# Fitting an antibody to the loops of a PAAR domain protein

Protein loops pose a mixed chemical problem: their greasy side chains favor burial, while their polar groups need hydrogen-bond partners to replace the water a binder displaces. Here the loops belong to a PAAR domain-containing protein from Betaproteobacteria, and the binder is an antibody Fv. Every structure and binding outcome below is a computational prediction, not a measured result.

Target sequence: MAQRPVIRKGDTTSHGGVVVTGDETVVIFGQPMARVGDQVTCPRCNGTHVIVEGIETTGSDRKTALEGMKTSCGATLIASQRFYQLG

Starting binder: VH: QVQLVQSGAEVKKPGASVKVSCKASGYTFIKAAINWVRQATGQGLEWMGGMLIRFGVTGYAQKFQGRVTMTTNTAISTAYMELSSLRSEDTAVYYCVRAVRVKVGGKTRYWYDPWGQGTLVTVSS VL: QSVLTQPPSASGTPGQRVTISCSGSSSNIGRNGASWYQQLPGTAPKLLIYSDNQRPSGVPDRFSGSKSGTSASLAIGGLQSEDEADYYCAANSDGSGLLLVFGGGTRLTVL

The predicted pose of the binder on its target:
Amino acid sequence: MAQRPVIRKGDTTSHGGVVVTGDETVVIFGQPMARVGDQVTCPRCNGTHVIVEGIETTGSDRKTALEGMKTSCGATLIASQRFYQLG
Amino acid sequence: QVQLVQSGAEVKKPGASVKVSCKASGYTFIKAAINWVRQATGQGLEWMGGMLIRFGVTGYAQKFQGRVTMTTNTAISTAYMELSSLRSEDTAVYYCVRAVRVKVGGKTRYWYDPWGQGTLVTVSS
Amino acid sequence: QSVLTQPPSASGTPGQRVTISCSGSSSNIGRNGASWYQQLPGTAPKLLIYSDNQRPSGVPDRFSGSKSGTSASLAIGGLQSEDEADYYCAANSDGSGLLLVFGGGTRLTVL
Repeated sequence: MAQRPVIRKGDTTSHGGVVVTGDETVVIFGQPMARVGDQVTCPRCNGTHVIVEGIETTGSDRKTALEGMKTSCGATLIASQRFYQLG
Repeated sequence: QVQLVQSGAEVKKPGASVKVSCKASGYTFIKAAINWVRQATGQGLEWMGGMLIRFGVTGYAQKFQGRVTMTTNTAISTAYMELSSLRSEDTAVYYCVRAVRVKVGGKTRYWYDPWGQGTLVTVSS
Repeated sequence: QSVLTQPPSASGTPGQRVTISCSGSSSNIGRNGASWYQQLPGTAPKLLIYSDNQRPSGVPDRFSGSKSGTSASLAIGGLQSEDEADYYCAANSDGSGLLLVFGGGTRLTVL
């Protein structure tokens, strides 16, 4: 029903973190699209964090990350582009 | 033998909706993107939007935002474009087009081939 | 999205060489290259050139393409009457295979 922007490498989190990996085969405005399991930095939380929420897609073995979805430390993802959406 | 075959011509009244289908064969449907392009009689080509089918991710041209929906049924290798709130200026031939990713000299490039045969949609009162 | 600029018409006589220009920007042709499509009357467009100068199988070698900075050019050598068609340049604007922008088209007349 409601579409939400896709997350890419370089997008930020509500904790001030940054998504640092993505699917290099899917590039949107120059940055790879992010999936569950992609790495995220977090300035508030120790260690390495990952995206833990995503939406199932027909052709991918990893769920696609969308704006508002969570990381392993509880941060929410913030999209930097609103043109490409899923939902 | 790669082919996109579109549904037949349609005649609609203003305010109606139209849904054009595009059946793909000869390649792995989810590995490529499908774009939709229209052309009014005697006019140029106008990109409407498209889908990264593997992910269901869509992007629509601003002009059509809120009126266009692009979907797929991957089980039958078919893409759909639905345009609502039709007006006379929507009279055009509607094409689906496959985008294939290729590397040329280390750079990512796309080619747009094949095109569907086109679907004439006529909107008249 | 960016609009690519082509001359609205071009003409030549059989055997001549004709060029069709296409002007874009750094965000489309400059970054992503250009492609060219031939549209014969009453038919769908057909790919002629991709990635500036690459010719797919089945396209005669009298069709060639080039790019300089943010502009592209299609050249048709040995002009034949069947080359009378509309020609469109196109570019991807974001590197995704979507967001395709076109020129306004050039109608080529063979005199």

H: marks heavy-chain residues, L: marks light-chain residues, and unprefixed residues belong to the target. Numbering is sequential along each chain and follows no antibody scheme.

At the start, CDR-H2 lies against V6, V26, M33, G59 and Y84–L86, while CDR-L3 meets F29, F83 and Y84. Each step is made on, and compared with, the parent sequence, meaning the best design so far.

## Step 1: L:D94Y

What is the expected binding outcome of L:D94Y? Probably greatly diminished binding. In CDR-L3, the aspartate rests against F29 and Y84, hydrogen bonds to Y84 and pairs its backbone with that of F29. The tyrosine variant cannot be placed reliably on the target, perhaps because a bulky ring does not fit where a small carboxylate does. The parent sequence stays.

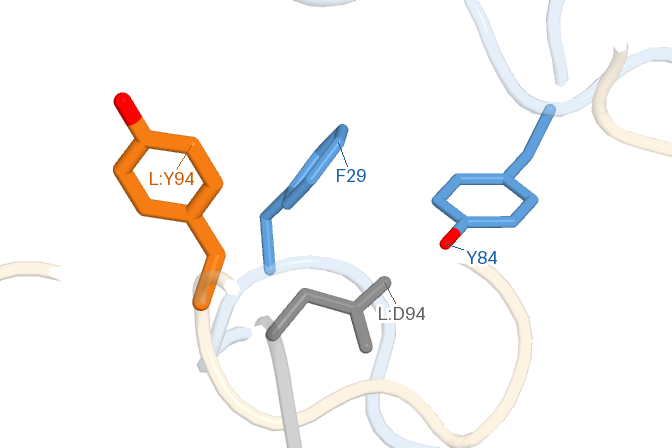
L:D94Y beside F29 and Y84, with the old side chain gray, the new one orange and target residues blue. In every panel, a dashed line is a polar contact in that particular model; some don't hold up in repeat predictions, and the text doesn't count them.

## Step 2: H:G56E

What's H:G56E likely to do to binding? Likely enhance it. The CDR-H2 glycine only grazes Q85 and L86, whereas glutamate lies against T57 and hydrogen bonds to the side chain and backbone of T58. Nearby, H:R54 trades a bond to G59 for one from its backbone to T57. A carboxylate plausibly suits this threonine-rich patch, and the change is carried forward.

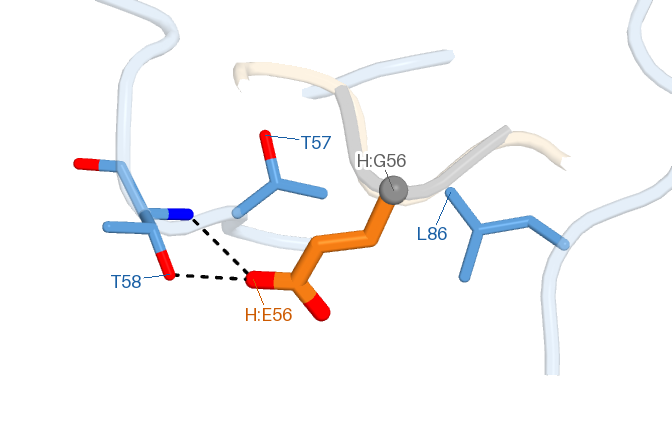
H:G56E with T57, T58 and L86.

## Step 3: H:I34M/H:F55Y

Could H:I34M/H:F55Y give the binder a tighter hold on the target? No, a looser hold is predicted. H:34, in CDR-H1, makes no lasting target contact as either residue. In CDR-H2, tyrosine keeps phenylalanine's contacts with V26, M33 and S60, reaches R35 and hydrogen bonds to D23. Burying a hydroxyl may cost more than that bond repays, or methionine may disturb the antibody itself. Neither change is kept.

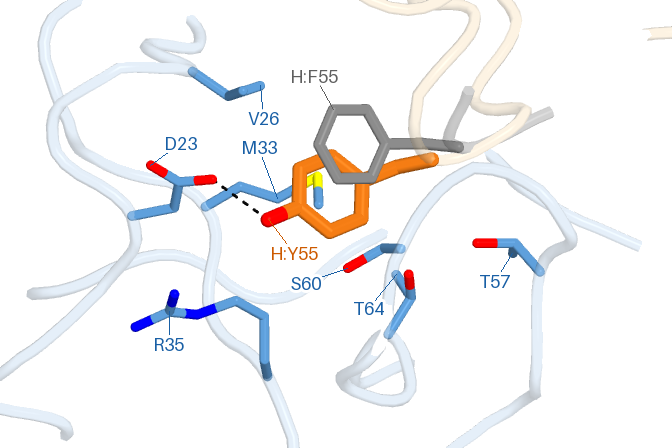
H:F55Y among D23, V26, M33, R35 and S60.

## Step 4: H:T58Y/H:W111R

What verdict would you give H:T58Y/H:W111R for binding the target? Favorable; predicted binding goes up. Like threonine, the CDR-H2 tyrosine hydrogen bonds to Q3 and pairs backbones with Q85. It also spreads across Q3, Q85 and L86 and bonds to the G87 backbone, although H:E56 loses its bond to the T58 side chain.

H:111, in CDR-H3, has no persistent target contact before or after. Tyrosine's broader coverage is the more visible explanation, but this step cannot divide the credit. Both changes enter the parent sequence.

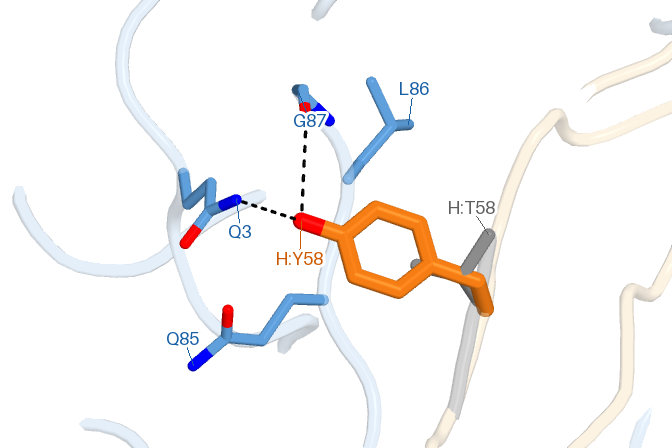
H:T58Y with Q3, Q85, L86 and G87.

## Step 5: H:L52W/L:G95W

What is the expected binding outcome of H:L52W/L:G95W? Probably much weaker binding. Originally, H:L52 in CDR-H2 just brushes V26, and L:G95 in CDR-L3 just brushes V27. The variant docks differently, with H:W52 grazing Y84 and L:W95 against V26 and M33. The original arrangement may lack room for one or both large rings. The pair is dropped.

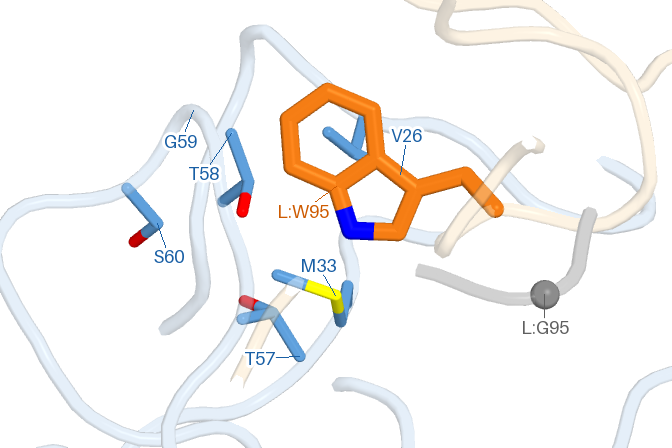
L:G95W near V26, M33 and T57–S60, with the old binder laid onto the new pose.

## Step 6: H:R54H

What's H:R54H likely to do to binding? Likely diminish it sharply. Histidine retains this CDR-H2 position's backbone bond to T57 and contact with G59, and it also meets S60. However, the backbone pairing with G59 gives way to a side-chain bond, and H:F55 loses S60. Arginine's length or positive charge may matter near acidic D23, though the contacts do not establish this. Arginine stays.

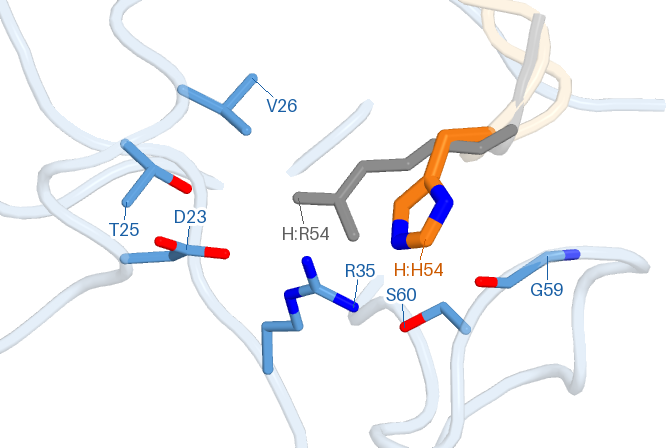
H:R54H with D23, T25, V26, G59 and S60.

## Step 7: H:Y58T/L:D94V

Could H:Y58T/L:D94V tighten the binder's hold? No, the model predicts a far looser hold, and finds no dependable placement. The pair removes both the ring covering Q3, Q85 and L86 and the carboxylate bonded to Y84. Valine is small but cannot make that side-chain bond. Either loss could contribute, and the parent sequence stands.

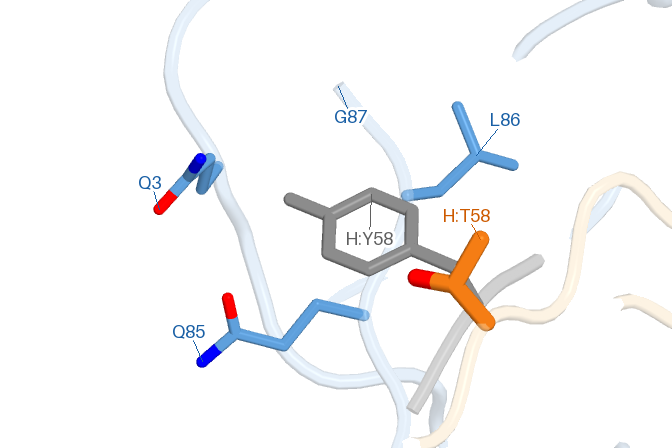
H:Y58T with Q3 and Q85–G87, the variant laid onto the earlier design's pose.

## Step 8: H:V57L

What verdict would you give H:V57L? Strongly unfavorable; expected binding goes down. The CDR-H2 valine nestles among V6, Y84 and L86. Leucine keeps Y84 and L86 but loses V6, while neighboring H:Y58 loses its backbone pairing with Q85 and its close fit against Q3 and Q85. Both side chains are hydrophobic, so shape is the likely issue: the longer one may lever the loop away. Valine is retained.

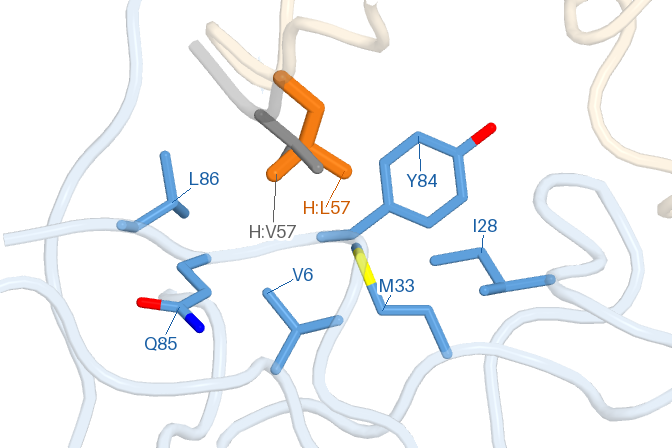
H:V57L among V6, I28, M33, Y84 and L86.

## Step 9: H:F55H

What is the expected binding outcome of H:F55H? Probably unchanged binding. Histidine gives up phenylalanine's contact with S60 but still lies against V26 and M33. A smaller, more polar ring seems able to cover this hydrophobic patch adequately. With no clear gain, the parent sequence keeps phenylalanine.

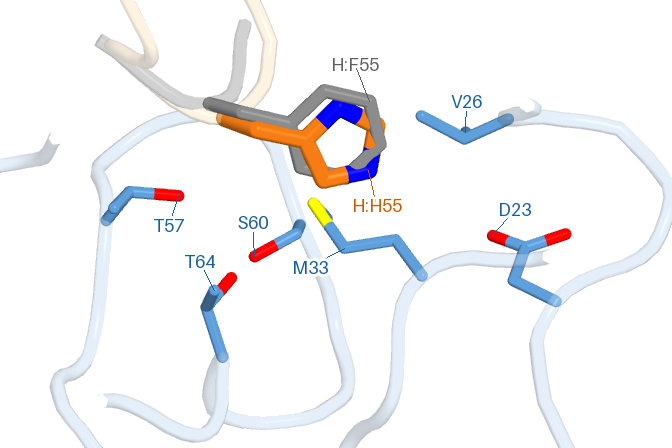
H:F55H with V26, M33 and S60.

## Step 10: H:R101Y

What's H:R101Y likely to do to binding? Likely reduce it a great deal. The CDR-H3 arginine leans on T25, whereas tyrosine finds no steady partner. Elsewhere, H:Y58 loses its fit against Q3 and its bond to G87. Losing a positive charge near E24 could contribute, although no salt bridge is seen. The change is discarded.

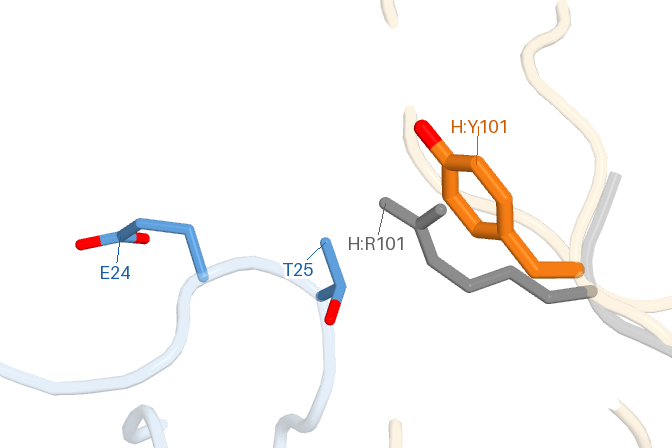
H:R101Y beside E24 and T25.

## Step 11: H:Y58G

Could H:Y58G give a tighter hold on the target? No, the computed hold is much looser. Glycine preserves the backbone pairing with Q85 but loses everything the tyrosine side chain does at Q3 and Q85–G87. New contacts from H:E56 and H:T74 to T58 do not compensate. This single change suggests that the side chain matters in its own right, and tyrosine stays.

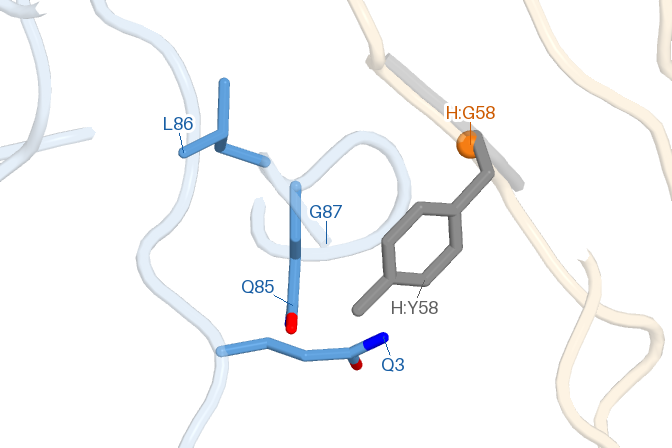
H:Y58G with Q3, Q85, L86 and G87.

## Step 12: H:E56G/H:Y58T

What verdict would you give H:E56G/H:Y58T? Unfavorable; predicted binding falls steeply. H:56 loses T57 and again only skims Q85 and L86, H:58 keeps just its backbone pairing with Q85, and H:R101 leaves T25. This variant is the starting binder plus H:W111R, so that arginine alone apparently cannot sustain the earlier gains. The parent sequence is unchanged.

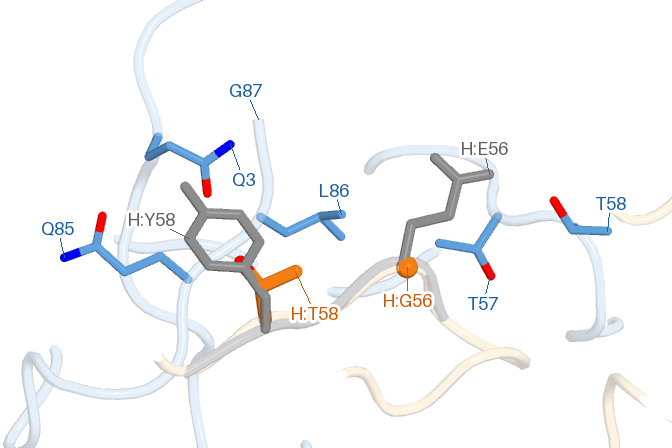
H:E56G/H:Y58T with Q3, T57, T58 and Q85–G87.

## Step 13: H:G59T

What is the expected binding outcome of H:G59T? Probably diminished binding. This CDR-H2 glycine has only slight contact with F83 and Y84. Threonine bonds to the F83 backbone and presses against Y84, but framework H:W47 and CDR-L3's L:L99 both lose F83, and L:D94 loses its backbone pairing with F29. The added side chain may wedge these surfaces apart, so that a local gain costs more elsewhere. Glycine remains.

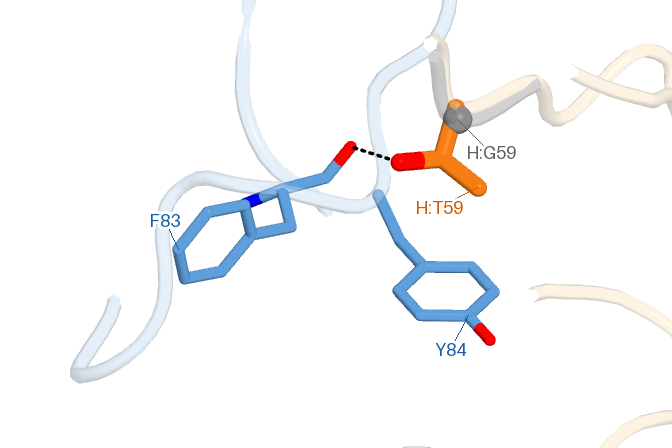
H:G59T beside F83 and Y84.

## Step 14: H:F55M/L:S96T

What's H:F55M/L:S96T likely to do to binding? Likely weaken it severely. Methionine keeps V26 and M33 but loses S60, as histidine did without penalty, so that lost contact is a poor explanation. In CDR-L3, threonine preserves serine's bond to Y84 and also presses on I28 and Y84. Meanwhile L:D94 loses its backbone pairing with F29, and H:R101 loses T25. Crowding by the added methyl or loss of the ring could be responsible. Neither change is adopted.

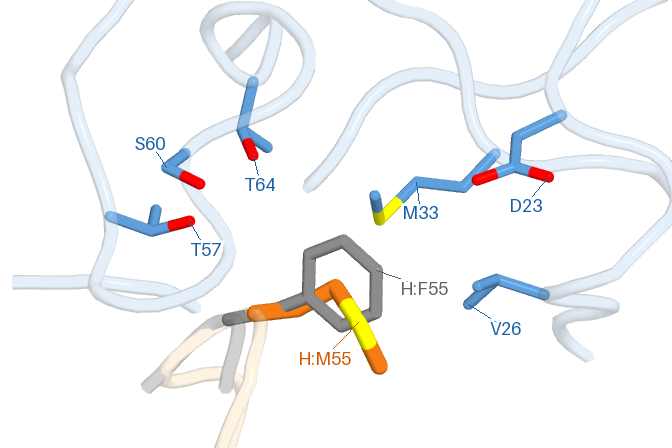
H:F55M with V26, M33 and S60.

## Step 15: L:G95N

Could L:G95N give the binder a tighter hold? Yes, a tighter hold is predicted. Asparagine, like glycine, hardly reaches V27, so direct contact does not explain the gain. Around it, L:S96 settles against Y84, L:D94 bonds to the F29 backbone through its side chain instead of its backbone, and H:R54 gains a bond to T25. Asparagine may favor a useful CDR-L3 shape, though similar light-chain shifts accompanied a loss in step 13. The change joins the parent sequence.

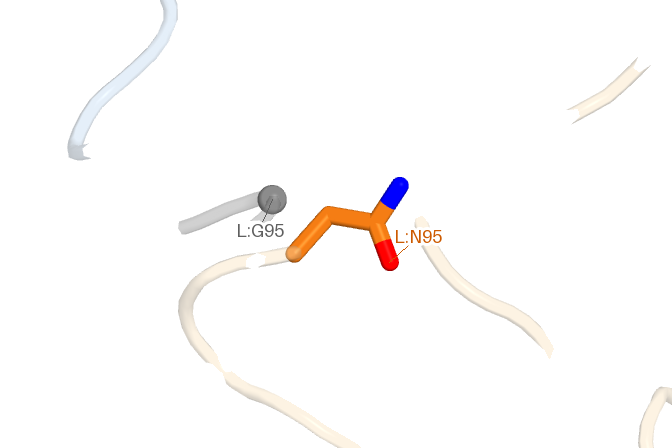
L:G95N, with no target residue close enough to be drawn.

## Step 16: L:D94F

What verdict would you give L:D94F? Very unfavorable; modelled binding goes down. Aspartate now sits against I28 and F29 and hydrogen bonds to Y84 and the F29 backbone. Phenylalanine's ring can form neither bond, and the variant has no trustworthy docking position. Together with the tyrosine and valine variants, this suggests a need for a compact polar group despite the greasy surroundings. Aspartate stays.

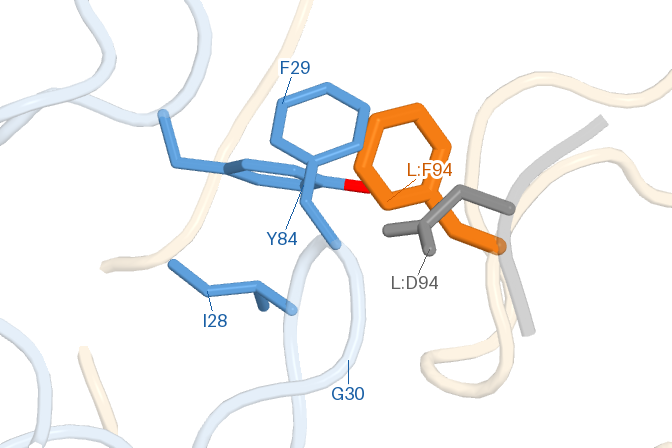
L:D94F with I28, F29, G30 and Y84, the variant laid onto the earlier design's pose.

## The resulting design

The best design comes from step 15 and carries H:G56E/H:T58Y/H:W111R/L:G95N. It is predicted to bind far better than the starting binder, with a confidently modelled interface.

Final binder: VH: QVQLVQSGAEVKKPGASVKVSCKASGYTFIKAAINWVRQATGQGLEWMGGMLIRFEVYGYAQKFQGRVTMTTNTAISTAYMELSSLRSEDTAVYYCVRAVRVKVGGKTRYRYDPWGQGTLVTVSS VL: QSVLTQPPSASGTPGQRVTISCSGSSSNIGRNGASWYQQLPGTAPKLLIYSDNQRPSGVPDRFSGSKSGTSASLAIGGLQSEDEADYYCAANSDNSGLLLVFGGGTRLTVL

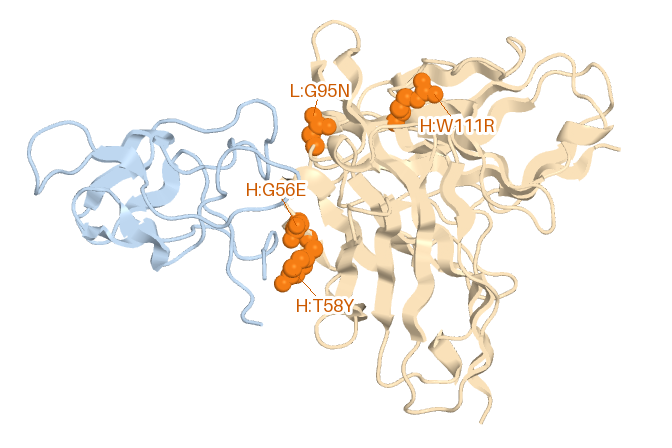
The whole final complex, with the target pale blue, the binder pale orange and side chains that differ from the start as orange spheres.

## What this target wants from a binder

The predictions favor an interface carried by CDR-H2 and CDR-L3. In CDR-H2, they favor arginine at H:54 beside T25 and G59, phenylalanine or histidine at H:55 over V26 and M33, and glutamate at H:56 against T57. Compact valine suits H:57 among V6, Y84 and L86, and tyrosine suits H:58 along Q3 and Q85–G87. Glycine at H:59 appears to leave room for H:W47 and L:L99 to reach F83.

In CDR-L3, they favor aspartate at L:94 to bond with F29 and Y84, and asparagine at L:95, probably for loop shape. L:S96, L:L98 and L:L99 complete the surface around Y84. In CDR-H3, arginine is preferred to tyrosine at H:101, while the value of H:R111 remains unresolved.

The predictions argue against aromatic or greasy replacements at L:94, extra bulk at H:57 or H:59, smaller residues at H:54 or H:58, and tryptophans at H:52 and L:95 together. A new contact is best judged alongside what its neighbors lose.